User: The target is a bacterial DNA repair protein, or possibly one domain of it, and the binder is an antibody Fv.

Target sequence: MAYNIDKKLKELQFERKQVLQHLMQLDESIRTLKQAIRLLQEERDIIEHNTSTFTYRRKYKLFKGKIRKYIVQIMRETPYKSFTIAEITRCIFDIEENTDKPSDKHLDSVRKQLNEFHKRGWVTRTELKRGEVYWQWKI

Starting design: VH: QVQLVQSGAEVKKPGSSVKVSCKASGGSFSIFSAHWVRQAPGQGLEWIGRIFAFLGIINYNQKFKGRATITADKSTSTAYMELSSLRSEDTAVYYCARRSATYGSYFAYWGQGTLVTVSS VL: QIQLTQSPSSLSASVGDRVTITCSASSSVKYVYWYQQKPGKAPKAWIYYTDELVSGVPSRFSGSGSGTDYTLTISSLQPEDFATYYCQQQSSSLRTFGGGTKVEIK

Backbone model:
């Protein structure tokens, strides 16, 4: 019980820090736009103000959606195929239309989820040699 | 080790349509996009579009929107590209291509190409 | 839609020469891909993610660049390297190829 409460507190504190960072970015943007409005009232056209950099980004998320759902969809569509972590990660990137190079964090997130599936008995894990690990949906 | 086998060469009249097929073997069909690329004689490569049969997602080069139709049949592992209102400028070798299952997102597998000749 | 401009369109070089091919994008891209094509054959993937060699590509090939300007370099040209090289970009699942650079024997 105490372990679960402490972990949940740390998770909420981390989330709060992320939200505060985003809020600071929004406050900066709001201040800039308020200044542009004041200048428009002094006969400047605010329509000419470039707000193309004013874009809300989910830069704190590795994936757009839930990777648990993606992994299940990919592996059950091809139940006879054994996958590496890199192959599954690339498939998720294709689903999300992400053309970037997967980072180590992306690969680690997929690895953690596959380890969880293996503990639950949903997938098999086979290591042929060091660093050559394959995962397959357990039929 | 994916193999892509395309339909044979075709000769078409201006104003008609052509449908090129690309059958995949040796790999998972639905979870990898099928792409179409053409090359006119003596010219460069031109991307036409792709289909991701797994999710039914289709994207086209704007140049070909309205004339190109890309489809797939998961039961036969075959992708199709149909080009309508053919002109002499559409004379080209048409390739299908697919990425590898690996870390990279490059076109690792190419069909042999299908020559389409549009002449009066 | 992003356009890729390759330079030069063709070049003549001798075995052993250092060859550099450029690819310029109309707007910033994250990665460029390179393909090698010989007459009558389909293209072969050569370099991906700007600077990573496809398996089996000789180490005399290298790629570099960022933003709008990218290069493919052959440090010491070999007879089997005479081909046409295409750059390619992909953004939002759309692809664009450069016009190609033909490398010919002098």
């Amino acid at each position: 019980m105490a372990y679960n409460i402490d972990k949940k507190l740390k998770e909420l504190q981390f989330e709060r820090k992320q939200v505060l960072q985003h809020l600071m970015q929004l406050d900066e943007s709001i201040r800039t736009l308020k200044q542009a409005i004041r200048l428009l009232q002094e006969e400047r056209d605010i329509i000419e103000h470039n707000t193309s950099t004013f874009t809300y980004r989910r830069k704190y998320k590795l994936f757009k959606g839930k990777i648990r759902k993606y992994i299940v969809q990919i592996m059950r569509e091809t139940p006879y195929k054994s996958f590496t972590i890199a192959e599954i990660t690339r498939c998720i990137f294709d689903i999300e239309e992400n053309t970037d190079k997967p980072s180590d964090k992306h690969l680690d997130s997929v690895r953690k989820q596959l380890n969880e599936f293996h503990k639950r008995g949903w997938v098999t894990r086979t290591e042929l040699k060091r660093g050559e690990v394959y995962w397959q949906w357990k039929i | 080790q994916v193999q892509l086998v395309q339909s044979g060469a075709e000769v078409k009249k201006p104003g008609s349509s052509v449908k090129v097929s690309c059958k995949a073997s040796g790999g998972s069909f639905s979870i990898f996009s099928a792409h179409w690329v053409r090359q006119a004689p003596g010219q460069g490569l031109e991307w036409i579009g792709r289909i991701f049969a797994f999710l039914g997602i289709i994207n086209y080069n704007q140049k070909f929107k309205g004339r190109a139709t890309i489809t797939a049949d998961k039961s036969t592992s075959t992708a199709y590209m149909e080009l309508s209102s053919l002109r002499s400028e559409d004379t080209a070798v048409y390739y299908c291509a697919r990425r590898s299952a690996t870390y990279g997102s490059y076109f690792a597998y190419w069909g042999q190409g299908t020559l389409v000749t549009v002449s009066s | 839609q992003i356009q890729l401009t390759q330079s030069p369109s063709s070049l003549s070089a001798s075995v052993g020469d250092r060859v550099t091919i450029t690819c310029s994008a109309s707007s910033s891209v994250k990665y460029v891909y390179w393909y090698q094509q010989k007459p009558g054959k389909a293209p072969k993937a050569w370099i991906y993610y700007t600077d990573e060699l496809v398996s089996g590509v000789p180490s005399r090939f290298s790629g570099s660049g960022s933003g709008t300007d990218y290069t493919l370099t052959i440090s010491s040209l070999q007879p089997e390297d005479f081909a046409t090289y295409y750059c390619q970009q992909q953004s939002s699942s759309l692809r664009t190829f450069g016009g190609g650079t033909k490398v010919e024997i002098k």

Where does the antibody sit?

Model: It covers helices and loops of the target from about Gln73 to Pro102. The heavy chain meets a hydrophobic patch around target Ile74, Phe83 and Ile95, along with charged residues nearby, while the light chain meets target Arg90 and the loop from Thr99 to Lys101. Numbering runs sequentially along each chain. All structures and outcomes here are computed predictions, with no assay behind them. Each design is compared with the parent, meaning the best design so far.

User: How would heavy A101T change the interaction with the target?

Model: It likely wouldn't change predicted binding, so the parent stays. Heavy Ala101, in CDR-H3, rests against target Glu87. Threonine keeps that contact and adds a hydrogen bond, but this and some packing changes elsewhere bring no net benefit.

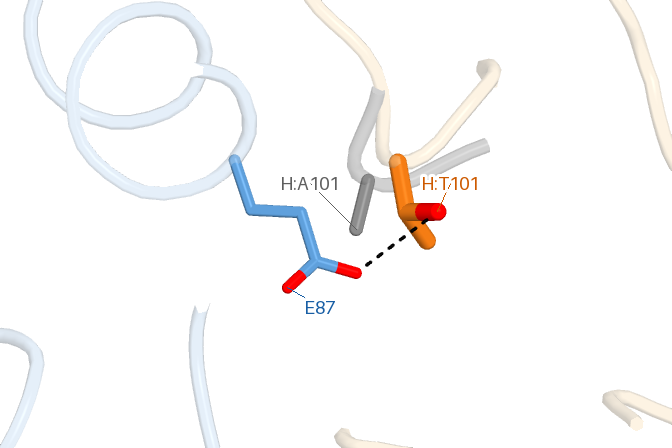
Heavy A101T beside target Glu87, with the old side chain gray, the new one orange and the target blue. Each close-up shows one of several predicted models, with close polar atoms joined by dashes; only those that persist from model to model count as bonds in the text.

User: Is binding gained or reduced with light Y49D?

Model: Reduced, and sharply, in the prediction. Light Tyr49, in CDR-L2, hydrogen-bonds to target Arg90 and lies against target Lys101. Aspartate might seem suited to those positive neighbours, but the antibody can no longer be placed reliably. Tyrosine's reach and ring may matter more than a complementary charge.

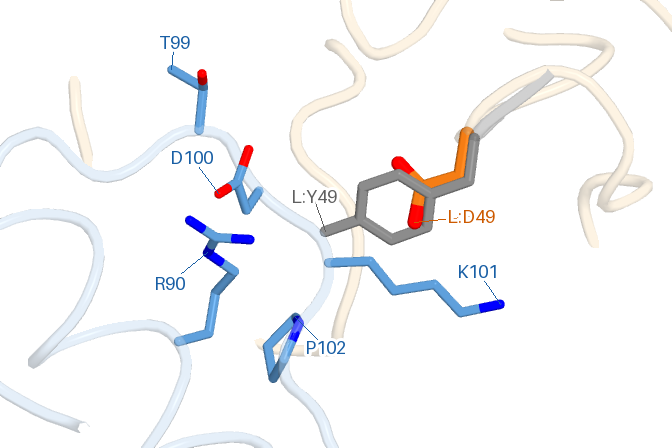
Light Y49D laid onto the parent's pose, near target Arg90 and Lys101.

User: Evaluate how heavy F32Y affects this binder compared with the parent.

Model: It is predicted to outperform the parent by a wide margin, and it is carried forward. Heavy Phe32, in CDR-H1, only grazes target Cys91; tyrosine grazes both that residue and target Lys81. The hydroxyl may suit a partly exposed position, but such faint contacts don't explain so large a gain.

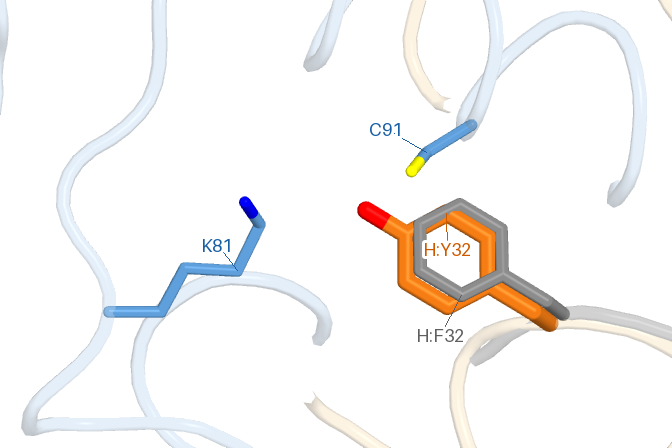
Heavy F32Y with target Lys81 and Cys91.

User: What would heavy S30I do to the interaction?

Model: It would weaken it, according to the model. Heavy Ser30, in CDR-H1, touches target Glu77 and hydrogen-bonds to it. Isoleucine keeps only the touch, and neighbouring heavy Ile31 loses its own contact with that glutamate. The carboxylate probably prefers a small polar partner, and serine stays.

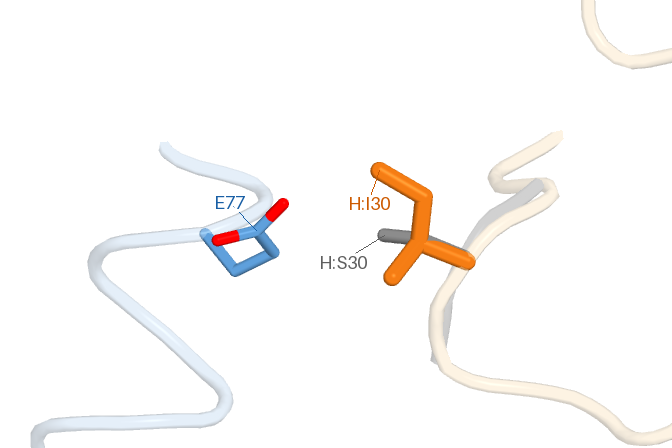
Heavy S30I with target Glu77.

User: Does heavy F52D gain or reduce binding?

Model: It greatly reduces predicted binding. Heavy Phe52, in CDR-H2, sits against target Asp94 and Ile95, whereas aspartate yields no dependable model of the complex. The likely trouble is that it removes a hydrophobic partner for the isoleucine and puts negative charges side by side.

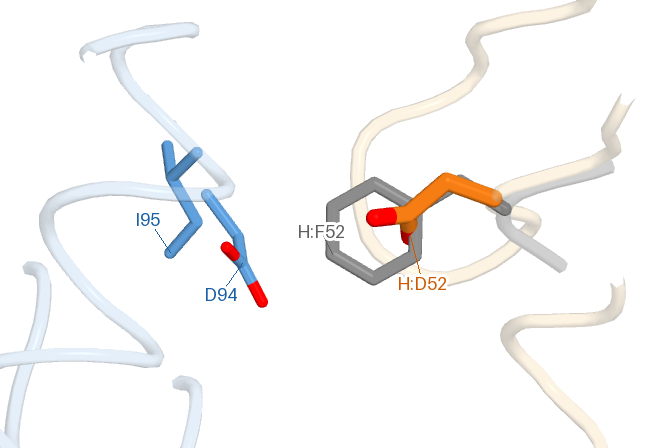
Heavy F52D laid onto the parent's pose, with target Asp94 and Ile95.

User: How does heavy S28A + heavy Y32N + heavy Y103F + light Y49R compare with the parent?

Model: It is expected to underperform the parent. The antibody shifts on the target. Heavy Ala28 and Asn32 just brush target Gln73, where their predecessors met target Thr78 and, faintly, Lys81 and Cys91. Heavy position 103 moves from target Arg90 and Pro102 to Thr78. Light Arg49 forms a salt bridge with target Asp94 in place of tyrosine's contacts, while heavy Ile31 and Phe54 lose some packing. No single edit can be blamed, and none is kept.

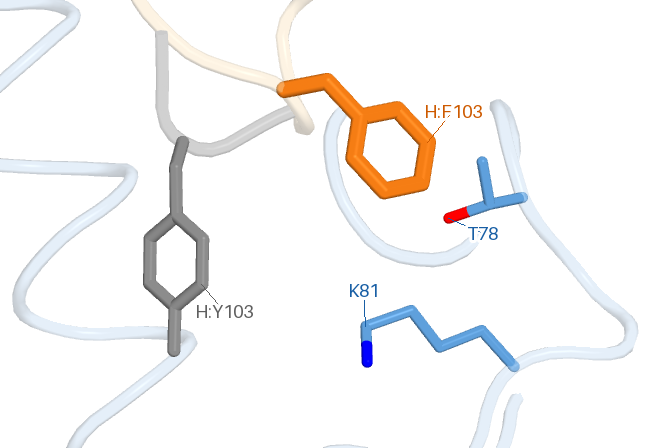
Heavy Y103F with target Thr78 and Lys81, the parent laid onto the new pose.

User: How would heavy S28T + heavy I31V + heavy Y103L + light Y49T change the interaction?

Model: It would weaken the modelled interaction considerably. Heavy Thr28 still meets target Thr78, and heavy Leu103 keeps tyrosine's contacts while adding target Ala86 and Leu107. However, the shorter heavy Val31 no longer reaches target Lys81 or Phe83, and light Thr49 loses the hydrogen bond to target Arg90. These losses plausibly outweigh the new contacts, though the edits' effects can't be separated.

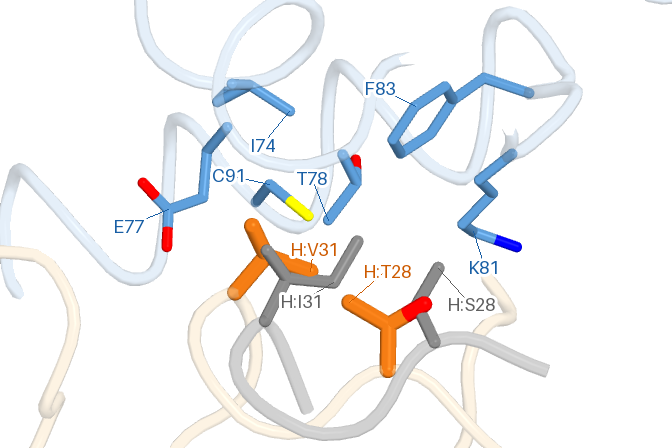
Heavy I31V + heavy S28T near target Glu77, Thr78, Lys81 and Phe83.

User: Is binding gained or reduced with light Y49Q?

Model: Reduced, by a large predicted margin. Glutamine can form hydrogen bonds, yet it replaces neither tyrosine's bond to target Arg90 nor its packing against target Lys101. It finds no lasting partner, and the antibody sits differently. Polarity alone seems insufficient here, so light Tyr49 stays.

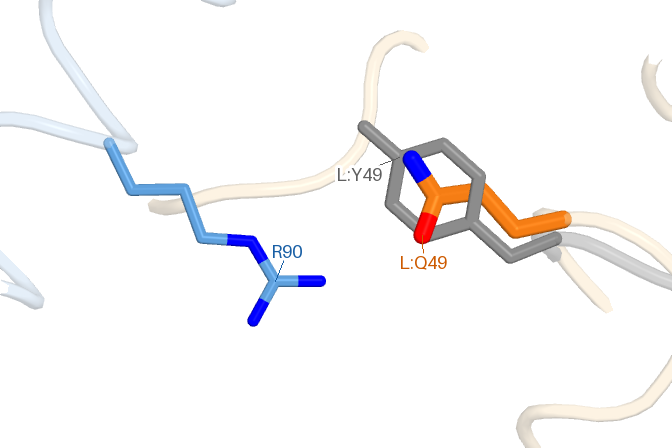
Light Y49Q with target Arg90, the parent laid onto the new pose.

User: Evaluate heavy F52I against the parent.

Model: It is predicted to outperform it by far, and becomes the new parent. Like phenylalanine, isoleucine lies against target Asp94 and Ile95. Around it, heavy Arg50 gains a hydrogen bond to the backbone of target Asp94, heavy Ile31 reaches target Ile74, and heavy Ile57 meets target Ile95 as heavy Phe54 leaves it. A smaller side chain that is still hydrophobic may let its neighbours settle closer.

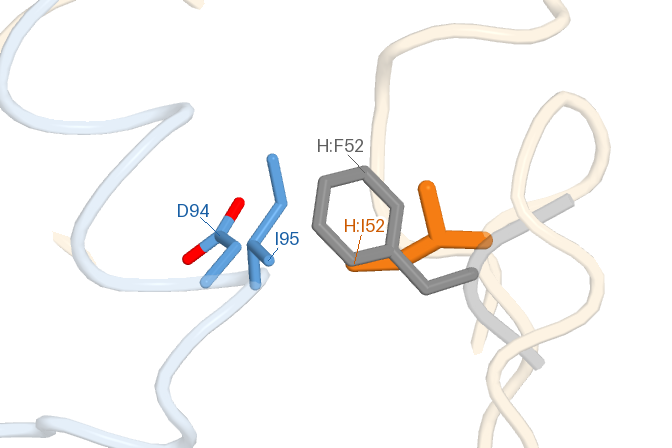
Heavy F52I with target Asp94 and Ile95, the earlier binder laid onto the new pose.

User: How would heavy S105P alter the interaction?

Model: The prediction shows little change, so the parent stays. Heavy Ser105, in CDR-H3, leans on target Arg90; proline does too, and also reaches target Thr99. Heavy Ser33 gains a hydrogen bond to target Asp94, but heavy Tyr103 loses its hold on target Arg90, Lys101 and Pro102. Gains and losses may cancel.

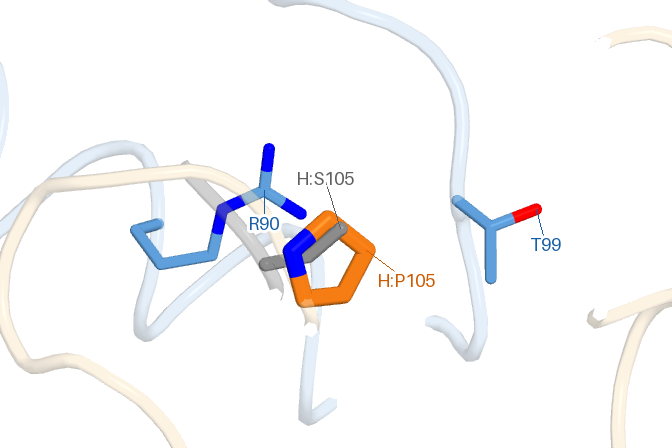
Heavy S105P with target Arg90 and Thr99.

User: Is binding gained or reduced with light S92G?

Model: Neither; computed binding is about the same, and the parent stands. Light Ser92, in CDR-L3, has no consistent contact with the target. Glycine only skims target Glu97 and Thr99, while light Gln90 loses a backbone hydrogen bond to that threonine. The serine side chain appears to contribute little.

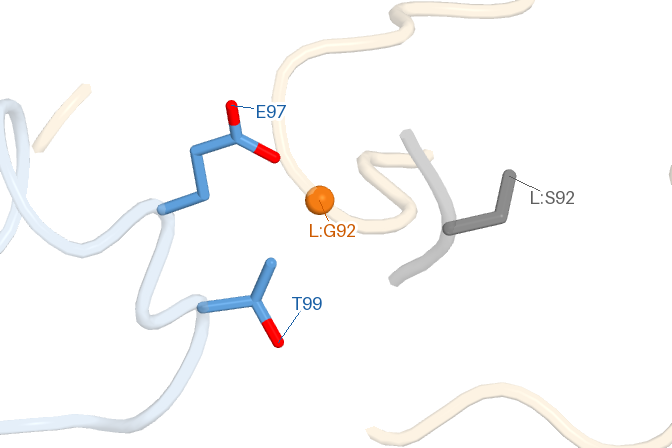
Light S92G with target Glu97 and Thr99, the parent laid onto the new pose.

User: How does light E52R compare with the parent?

Model: It probably matches the parent in predicted binding, and is not kept. Light Glu52, in CDR-L2, forms a salt bridge with target Lys101, and arginine puts a like charge there instead. The contacts alone would suggest a loss; perhaps water screens these flexible side chains enough to make the pairing unimportant.

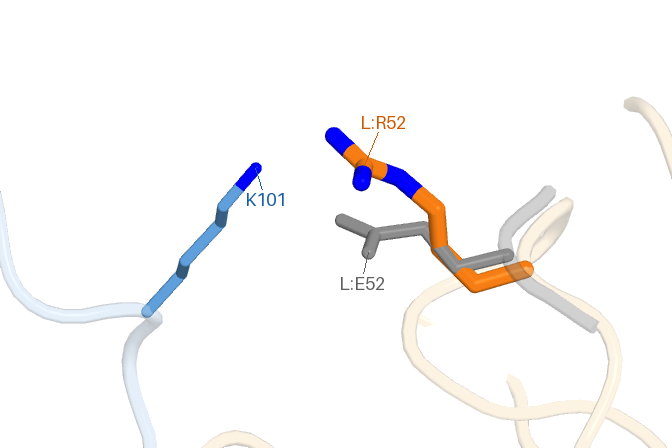
Light E52R with target Lys101.

User: How would heavy Y103D change the interaction?

Model: It likely wouldn't change the modelled binding, so the parent remains. Heavy Tyr103, in CDR-H3, lies against target Ala86, Lys101 and Pro102, with a backbone hydrogen bond to target Arg90. Aspartate holds none of these, although heavy Thr102 picks up target Glu87. A residue can look well connected and still be dispensable.

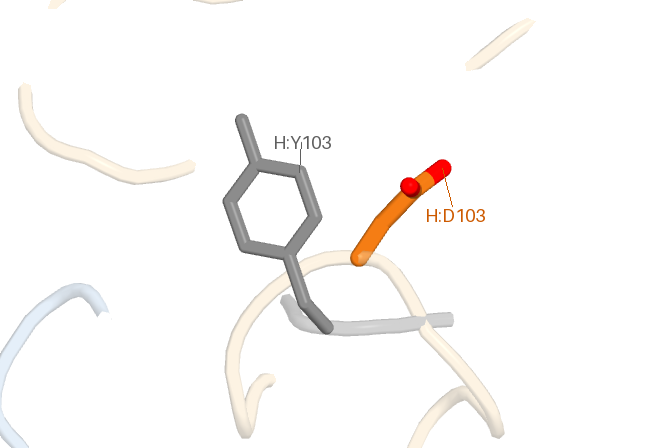
Heavy Y103D, the parent laid onto the new pose, with no target residue near enough to draw.

User: Is binding gained or reduced with heavy S33K + heavy F54S + light Y31V + light Y33L?

Model: Reduced, severely so in the prediction. In the parent, heavy Phe54 covers target Gln73, Ile74 and Glu77, and light Tyr31 meets target Lys101. Heavy Ser33 and light Tyr33 lightly brush target Asp94 and Thr99, respectively. This design has no trustworthy placement, so its contacts are unknown. Stripping out aromatic surface while adding a long lysine could spoil the fit, but no individual cause is isolated.

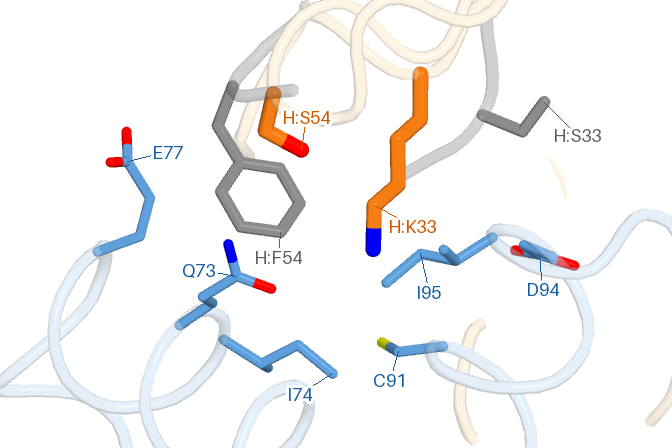
Heavy F54S + heavy S33K laid onto the parent's pose, near target Gln73, Ile74, Glu77 and Asp94.

User: Evaluate how heavy R99Y affects the binder.

Model: It is expected to match the parent, which stays. Heavy Arg99, in CDR-H3, forms a salt bridge with target Asp94 but also presses against the positive target Arg90. Tyrosine only grazes the aspartate, and light Arg95 gains a salt bridge with target Glu97. Removing an attraction and a repulsion together may roughly balance.

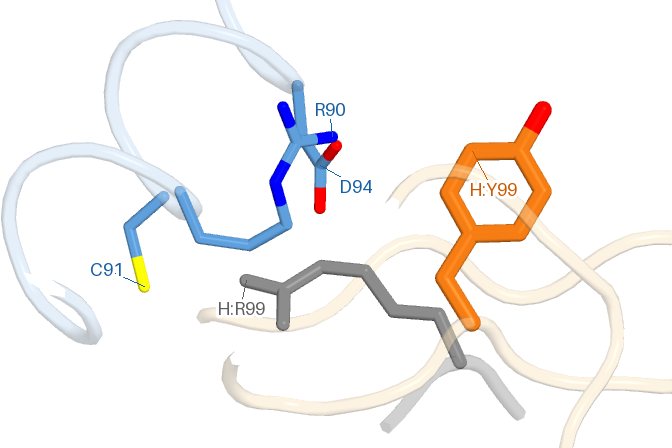
Heavy R99Y with target Arg90, Cys91 and Asp94.

User: How would heavy A34I + heavy R99L + heavy S105P + light S92G change the interaction?

Model: It would strengthen it, the model predicts, and all these edits are carried forward. Heavy Leu99 rests against target Asp94, giving up the salt bridge but also the like charge beside target Arg90. Heavy Pro105 keeps serine's contact with that arginine, light Gly92 skims target Glu97 and Thr99, and heavy position 34 has no stable target contact before or after. Elsewhere, heavy Phe54 regains target Ile95 and light Lys30 hydrogen-bonds to target Thr99, while some other contacts lapse. The proline and glycine edits are each neutral alone, so the gain may come from heavy Leu99, heavy Ile34 or the combination.

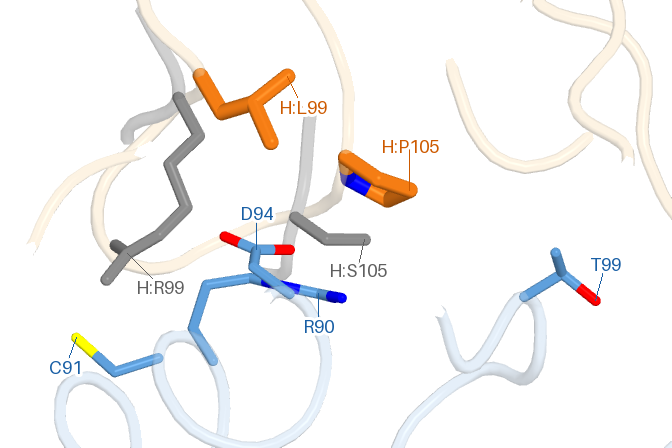
Heavy R99L + heavy S105P with target Arg90, Cys91, Asp94 and Thr99.

User: Which design is best overall?

Model: That last one, which is predicted to be far better than the start and has a confidently modelled interface. It carries heavy F32Y + heavy A34I + heavy F52I + heavy R99L + heavy S105P + light S92G.

Final design: VH: QVQLVQSGAEVKKPGSSVKVSCKASGGSFSIYSIHWVRQAPGQGLEWIGRIIAFLGIINYNQKFKGRATITADKSTSTAYMELSSLRSEDTAVYYCARLSATYGPYFAYWGQGTLVTVSS VL: QIQLTQSPSSLSASVGDRVTITCSASSSVKYVYWYQQKPGKAPKAWIYYTDELVSGVPSRFSGSGSGTDYTLTISSLQPEDFATYYCQQQSGSLRTFGGGTKVEIK

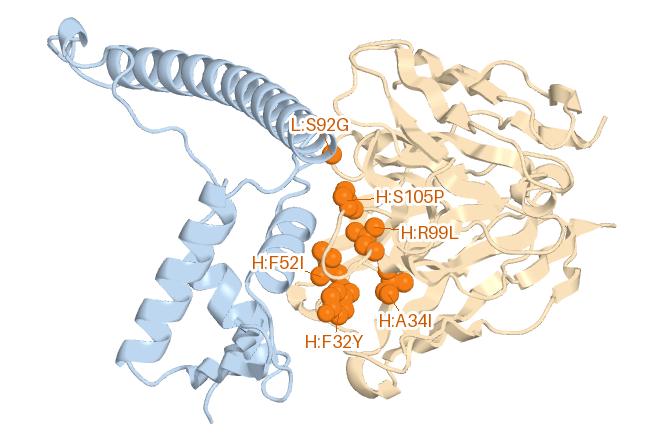
The whole final complex, with the target pale blue, the binder pale orange and side chains that differ from the start as orange spheres.

User: What does this target want from a binder?

Model: The predictions favor hydrophobic cover for target Ile74, Phe83 and Ile95, supplied by heavy Ile31, Ile52, Phe54 and Leu55. The clearest evidence is at heavy position 52, where isoleucine beats phenylalanine; heavy Ile31 and Phe54 are changed only alongside other edits, and heavy Leu55 is untested. The predictions also favor a small hydrogen-bonding residue at heavy position 30 for target Glu77, tyrosine at heavy position 32, and tyrosine at light position 49 to span target Arg90 and Lys101.

Heavy positions 99, 101, 103 and 105 and light positions 52 and 92 tolerate the single edits tried, even where a salt bridge disappears. What the predictions disfavor is aspartate at heavy position 52 beside target Asp94, a hydrophobic replacement for heavy Ser30, trading light Tyr49 for a smaller polar or charged residue, and probably removing several interface aromatics at once.